The target is a thioredoxin family protein from Gammaproteobacteria.

Target sequence: PGDGGRRRQGDVDDAFAEAADSGKPVLLYWGAVWCPPCNQLKAGLFKDPAFIALTSKFVPVYLDGDEEGAQAWGERFGVRGYPTLIVLDPQRNEITRVAGGNDAAELTRALTVAAGRRSAVA

Starting binder sequence: GRRSALAEEFRRRAAEIRRERRLPSLEERRELDRLWEEMSEEEREALIEEAEEALRRAGEPDYKAKRRPMRKSPLYALYAMDYDVYLAVAQ

Predicted structure:
């Protein structure tokens, strides 16, 4: 609830360990409480049961832009603004990313394709 | 005083980052965090009020709640002061 546990350092490494065990891809999401499009996603799409069900096909990590560790990960992945979502396979290869905006349809399509690609390969 | 100097230093460093329309580097982030933590609560509140006035002038929705989590963020204070940069970073 509220992504409190995902703000700790090391959450990304833990997610990839879980991904290796489950075969699920990792979904990294950078956001911040001061980010208006991030807040719009939280108030809308992120509460949609269909979207929640879709994200269960991934190991999700919330990276809080107000925490130094999350920004350090963002620099490693070339994150230049919020919101940013990146999907990676368990071997840390990037499958897709969606940077900026709050386009619910684009996010949903990107995750649907990424989940389907995982299913077709596994 | 010295606390006024801390807020002015924060403003100077924030303005440089805003001019480049980017997230701060880790080194810049650490410096902003240090200044933020060392300045008084009154100075932090003044920076936040200034930033929120800039958002209001730009037509953003009213963020009147003084206890909202974003009001504790130095990055919020940094970016909200210039609405064009705020949009570039927070898309």
């Amino acid at each position: 609830p509220g992504d409190g546990g995902r703000r700790r350092q090391g959450d990304v490494d833990d997610a990839f360990a879980e991904a290796a065990d489950s075969g699920k891809p990792v979904l990294l999401y950078w956001g911040a409480v001061w980010c208006p499009p991030c807040n719009q996603l939280k108030a809308g799409l992120f509460k949609d049961p269909a979207f929640i069900a879709l994200t269960s096909k991934f190991v999700p990590v919330y990276l809080d832009g107000d925490e130094e560790g999350a920004q350090a990960w963002g620099e490693r992945f070339g994150v230049r603004g919020y919101p940013t979502l990146i999907v990676l396979d368990p071997q840390r290869n990037e499958i897709t990313r969606v940077a900026g905006g709050n386009d619910a349809a684009e996010l949903t399509r990107a995750l649907t394709v990424a989940a389907g690609r995982r299913s077709a390969v596994a | 005083g010295r606390r006024s100097a801390l807020a002015e230093e924060f403003r100077r460093r924030a303005a440089e980052i805003r001019r480049e329309r980017r997230l701060p580097s880790l080194e810049e982030r650490r410096e902003l965090d240090r200044l933020w933590e060392e300045m008084s609560e009154e100075e932090r509140e003044a920076l936040i009020e200034e930033a929120e006035e800039a958002l209001r002038r730009a037509g953003e929705p009213d963020y009147k709640a003084k206890r909202r989590p974003m009001r504790k963020s130095p990055l919020y204070a940094l970016y909200a002061m210039d609405y064009d940069v705020y949009l570039a970073v927070a898309q």

All structures and effects described here are a model's predictions, not measurements, and real binding may differ.

## Candidate 1: Leu26 and Gln91

Binder leucine 26 becomes tyrosine, and glutamine 91 becomes aspartate. Leu26, in the second helix, rests against target Gln71 and Ala72, while the terminal Gln91 grazes target Tyr82, Gly100 and Gly101. The pair is expected to hurt. No reliable complex emerges, and either the bulkier ring or the added charge could be responsible.

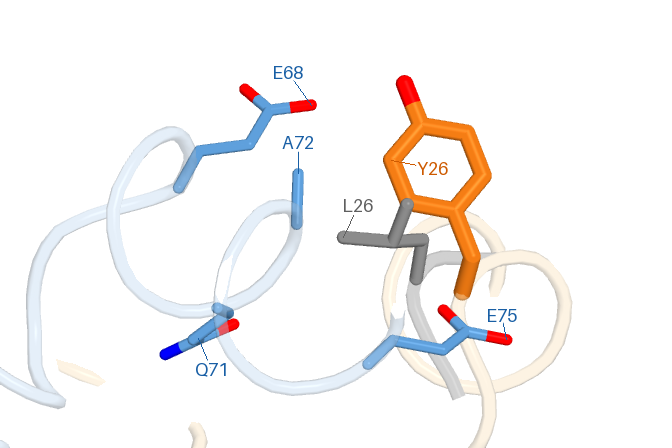
Leucine 26 to tyrosine near target Glu68, Gln71, Ala72 and Glu75, with the old side chain gray, the new one orange and target residues blue. The close-ups each come from a single predicted structure, whose polar contacts are dashed; the discussion ignores those that don't recur across predictions.

## Candidate 2: Leu75

Leucine 75, which touches target Trp34 from the binder's fifth helix, mutates to lysine. By the model, this candidate is less likely to bind. Its placement is uncertain, plausibly because a charged side chain covers the indole ring less well than leucine.

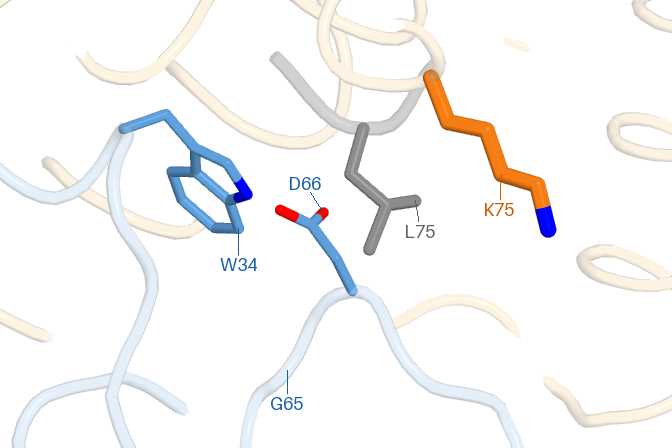
Leucine 75 to lysine, overlaid on the parent's pose near target Trp34 and Asp66.

## Candidate 3: Arg29

Arginine 29, in the second helix, changes to histidine. The arginine hydrogen-bonds to target Gln71 and the backbone of Gly65 and Asp66. The mutation is expected to help, and this candidate becomes the parent.

His29 touches only Gln71, keeping a hydrogen bond there. Binder Pro24 loses its backbone bond to Gln71, while Leu23 gains contact with target Val79 and Gly81. The neighboring loop may sit better, though the contacts do not clearly explain the gain.

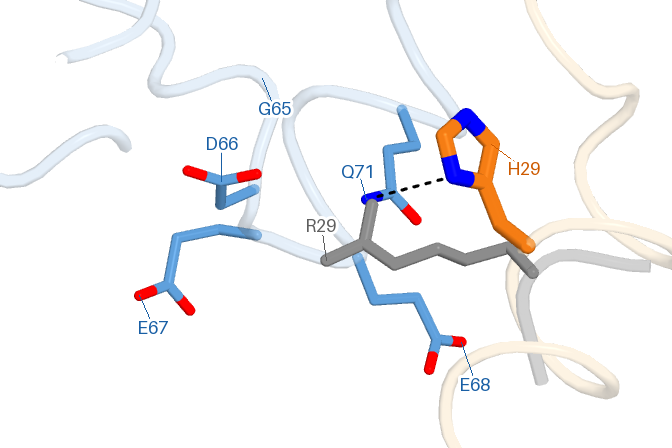
Arginine 29 to histidine near target Gly65, Asp66 and Gln71.

## Candidate 4: Leu26 and Tyr86

Leucine 26 becomes proline and tyrosine 86 becomes phenylalanine. Leu26 touches target Gln71 and Ala72 and makes a backbone hydrogen bond to Glu75. Tyr86, in the sixth helix, lies against target Pro36 and hydrogen-bonds to the Trp34 backbone. The model makes binding far less likely and cannot settle on a pose. Either mutation could remove a hydrogen bond.

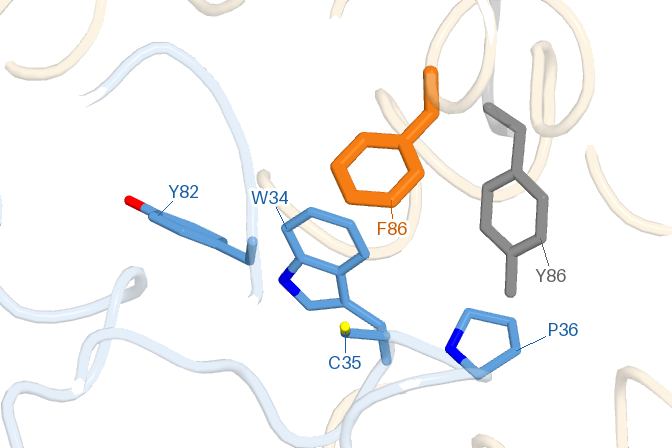
Tyrosine 86 to phenylalanine, overlaid on the parent's pose near target Trp34 and Pro36.

## Candidate 5: Arg30 and Val89

Here arginine 30 mutates to asparagine and valine 89 to methionine. Arg30 forms a salt bridge with target Glu68. Val89, in the sixth helix, touches target Trp34 and pairs backbone to backbone with Tyr82. Together they are expected to hurt badly. The docking is unreliable, perhaps through the lost charge, crowding by methionine, or both.

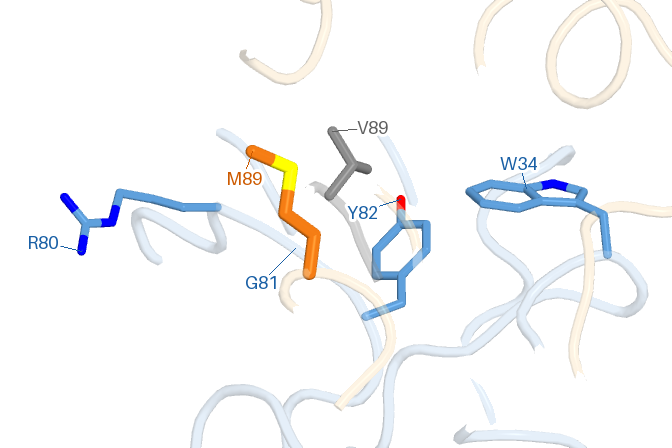
Valine 89 to methionine, overlaid on the parent's pose near target Trp34 and Tyr82.

## Candidate 6: Leu26 and Tyr86

Leucine 26, beside target Gln71 and Ala72, becomes methionine, and tyrosine 86, beside target Trp34 and Pro36, becomes valine. Predicted binding is much less likely, with no dependable pose. Valine lacks tyrosine's reach and hydroxyl, and methionine lacks leucine's branch, but their effects cannot be separated.

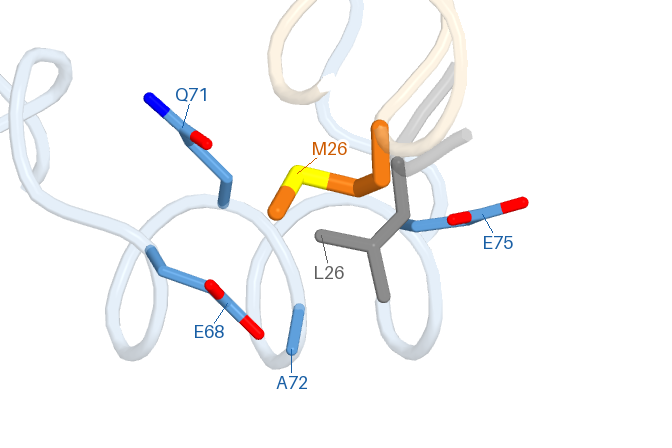
Leucine 26 to methionine, overlaid on the parent's pose near target Gln71 and Ala72.

## Candidate 7: Leu23

Leucine 23 changes to glutamate. From a binder loop, the leucine lies along target Val79, Arg80, Gly81 and Tyr82. This mutation alone is expected to hurt greatly. The model no longer places the binder with confidence, suggesting that this patch needs nonpolar cover despite its arginine.

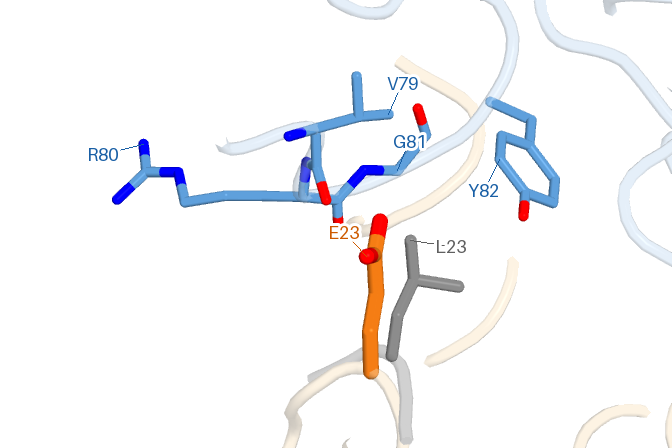
Leucine 23 to glutamate, overlaid on the parent's pose near target Val79, Arg80, Gly81 and Tyr82.

## Candidate 8: Leu26

Leucine 26, with its backbone bond to target Glu75, mutates to proline alone. The candidate is far less likely to bind, by the model, and has no trustworthy pose. Proline has no amide hydrogen to donate and restricts the backbone, which may disrupt that bond. It could account for candidate 4 by itself, leaving the effect of Phe86 unknown.

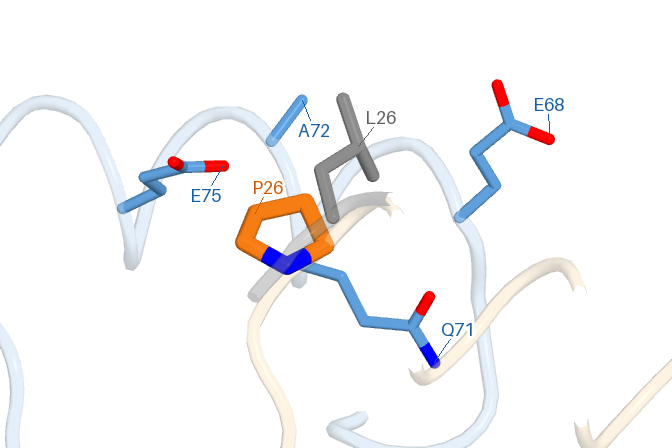
Leucine 26 to proline, overlaid on the parent's pose near target Ala72 and Glu75.

## Candidate 9: Ser73 and Leu75

Serine 73 becomes leucine and leucine 75 becomes glutamine. Ser73, in a loop, hydrogen-bonds to target Asp66, and Leu75 touches both Asp66 and Trp34. A large drop in the likelihood of binding is predicted. The complex is poorly defined, possibly because Asp66 loses a donor, Trp34 loses a nonpolar neighbor, or both.

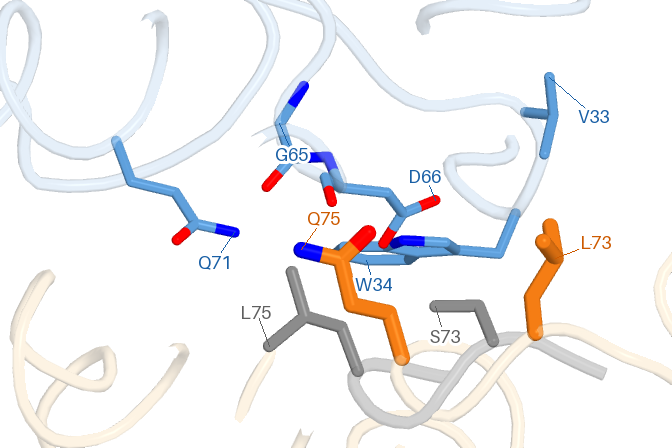
Serine 73 to leucine and leucine 75 to glutamine, overlaid on the parent's pose near target Trp34 and Asp66.

## Candidate 10: His29

Histidine 29, hydrogen-bonded to target Gln71, mutates to aspartate. The change is expected to hurt severely. No reliable pose remains, probably because a carboxylate is unwelcome near the target's acidic Asp66, Glu67 and Glu68.

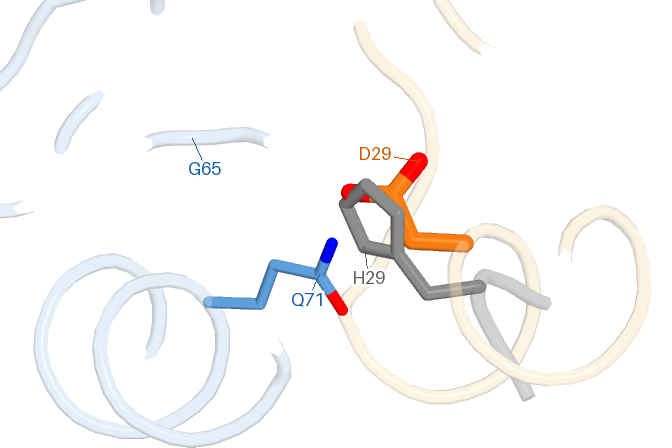
Histidine 29 to aspartate, overlaid on the parent's pose near target Gly65 and Gln71.

## Candidate 11: His29 and Lys64

Histidine 29, whose only partner is target Gln71, becomes lysine, and lysine 64, a loop residue without steady target contact, becomes arginine. By the model, this candidate is far more likely to bind, and both mutations pass into the new parent.

Lys29 hydrogen-bonds to the target's Asp66 backbone and lies against Asp66, Glu68 and Gln71. Binder Pro24 now touches Gln71, Leu26 trades Gln71 for Glu68, and Tyr86 adds contact with Trp34. Arg64 still has no steady partner, so Lys29 is the likelier contributor, though it is not tested alone. Charge cannot be the whole reason, since arginine at 29 fares worse than histidine; lysine's slimmer tip may fit better.

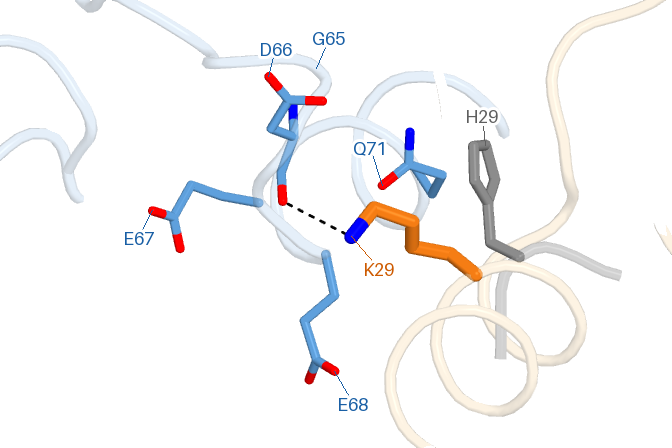
Histidine 29 to lysine near target Asp66, Glu68 and Gln71.

## Candidate 12: Lys29 and Val89

Lysine 29, bonded to the target's Asp66 backbone, changes to asparagine, and valine 89, against target Trp34, to phenylalanine. The combination is expected to hurt heavily. The pose is uncertain: asparagine may be too short to replace lysine, or phenylalanine too large for its site.

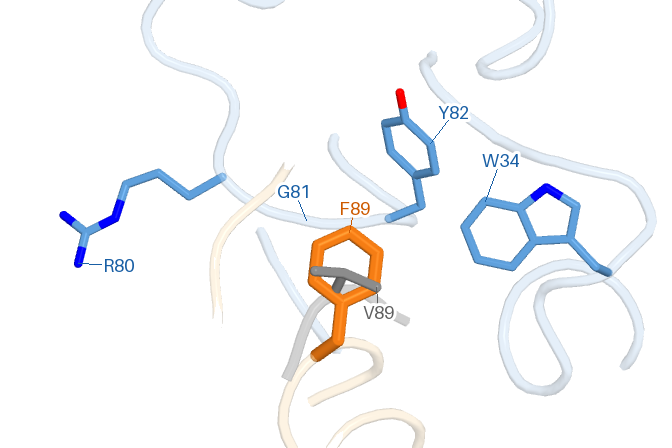
Valine 89 to phenylalanine near target Trp34 and Tyr82.

## Candidate 13: Arg30 and Met70

Arginine 30, salt-bridged to target Glu68, becomes lysine. Methionine 70, which touches target Val33 and Trp34 from the fourth helix, becomes alanine. The model finds binding about equally likely, and the parent stays.

Lys30 touches Glu68 without the salt bridge, and binder Asp33 now lies near that like charge. Ala70 keeps both of methionine's partners. Neither the bridge nor the long methionine appears essential, unless the effects offset each other.

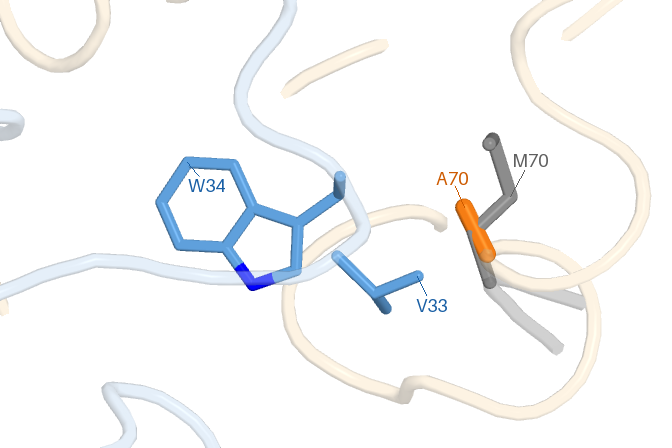
Methionine 70 to alanine near target Val33 and Trp34.

## Candidate 14: Tyr79 and Val89

Tyrosine 79, in the fifth helix, mutates to leucine, and valine 89 to tyrosine. Both original residues contact target Trp34. Binding becomes much less likely in the model, which finds no convincing arrangement. Every enlargement of Val89 has accompanied a large loss, hinting at limited room, but each comes with a second mutation.

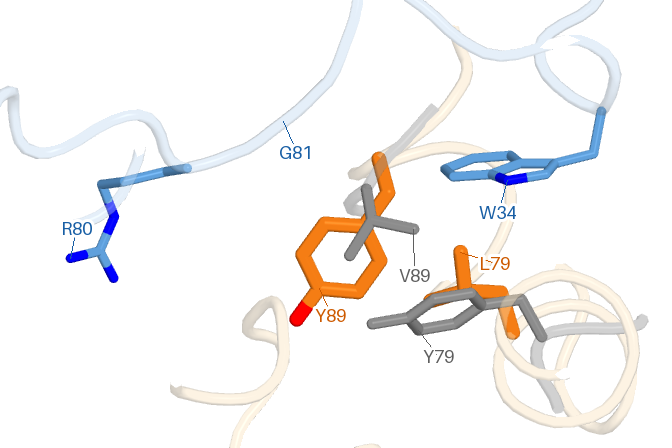
Tyrosine 79 to leucine and valine 89 to tyrosine near target Trp34, Arg80 and Gly81.

## Candidate 15: Leu75 and Ala90

Leucine 75, against target Trp34, becomes glutamine, and alanine 90, a loop residue against target Trp34 and Cys35, becomes tryptophan. These mutations are expected to hurt sharply. The binder has no secure placement. Polarity at 75 may again be the cost, or tryptophan may overfill alanine's space.

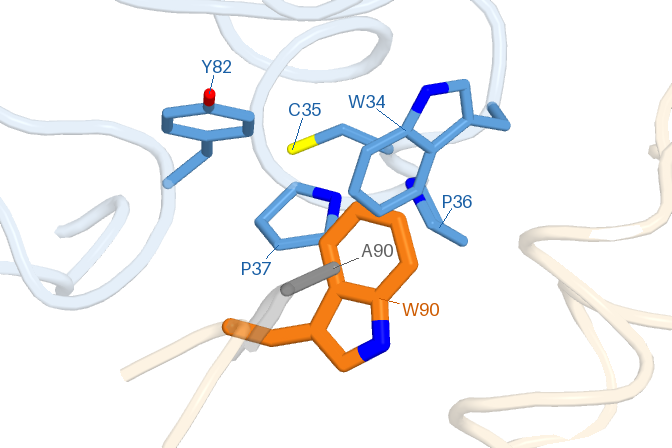
Alanine 90 to tryptophan near target Trp34, Cys35 and Pro36.

## Candidate 16: Tyr63 and Ser73

Tyrosine 63, a loop residue with no lasting target contact, changes to phenylalanine, and serine 73, hydrogen-bonded to target Asp66, to glutamate. The model rates this candidate far less likely to bind.

Glu73 presses against Asp66, replacing a hydrogen bond with like charges, while Phe63 stays off the interface. Binder Pro24 also loses target Gln71, and Lys29 loses target Glu68. Repulsion is the probable cause, although the mutations are not separated.

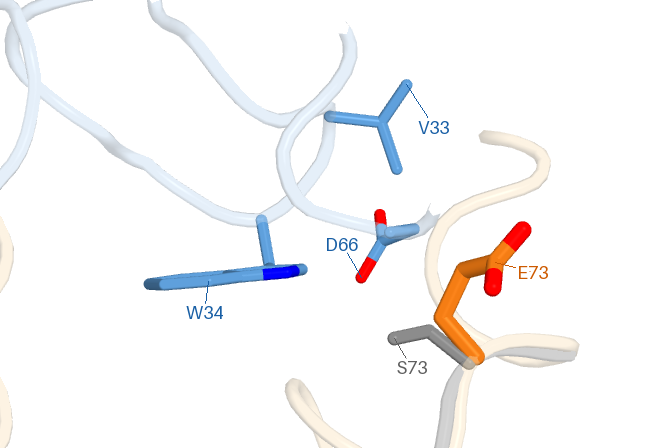
Serine 73 to glutamate near target Val33, Trp34 and Asp66.

## Candidate 17: Lys29

Lysine 29, set among target Asp66, Glu68 and Gln71, mutates to glutamate. The reversal of charge is expected to hurt greatly. As with aspartate, no reliable pose is found, consistent with repulsion from the acidic patch.

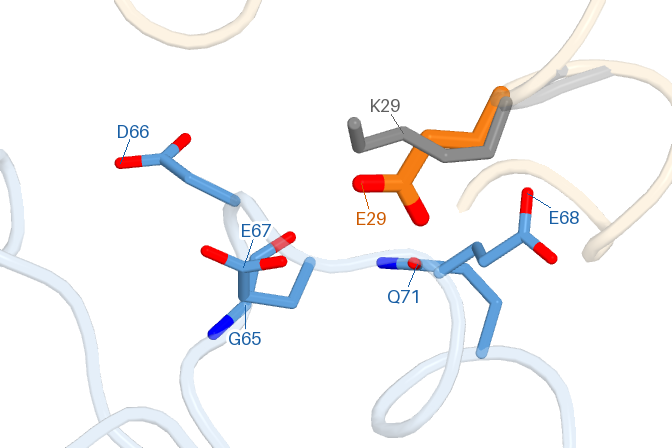
Lysine 29 to glutamate, overlaid on the parent's pose near target Asp66, Glu67 and Glu68.

## What the predictions favor

The best design is candidate 11, carrying arginine 29 to lysine and lysine 64 to arginine. By the model, it is far more likely to bind than the start, and its interface is confidently predicted.

Final binder sequence: GRRSALAEEFRRRAAEIRRERRLPSLEEKRELDRLWEEMSEEEREALIEEAEEALRRAGEPDYRAKRRPMRKSPLYALYAMDYDVYLAVAQ

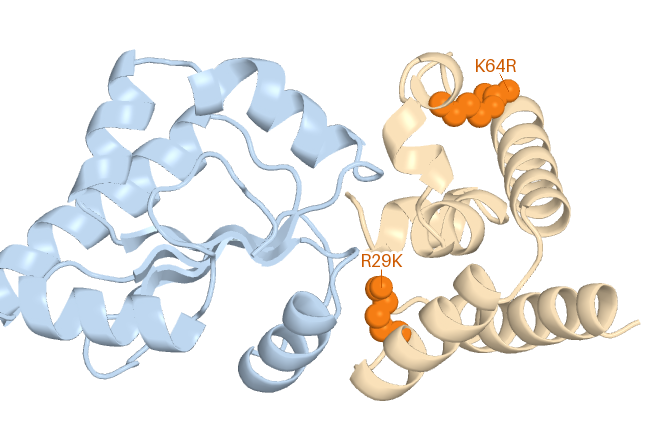
The final complex, with the target pale blue, the binder pale orange and side chains that differ from the start as orange spheres.

Around target Trp34, the predictions favor nonpolar and aromatic cover from binder Leu75, Tyr76, Tyr79 and Tyr86, with small residues at 89 and 90 and apparent latitude at 70. Backbone bonds from Val89 and Gln91 to target Tyr82 secure the binder's tail. Binder Leu23 supplies a nonpolar side chain for target Val79 to Tyr82, and Leu26 sits against target Ala72 while bonding to Glu75.

Along the target's acidic Asp66 to Glu68 stretch, the model prefers lysine at binder position 29, a small hydrogen-bond donor at 73, and arginine or lysine at 30. Single mutations argue against acids at 23 and 29, proline at 26 and lysine at 75. Paired mutations warn, less firmly, against an acid at 73 and added bulk at 89 or 90.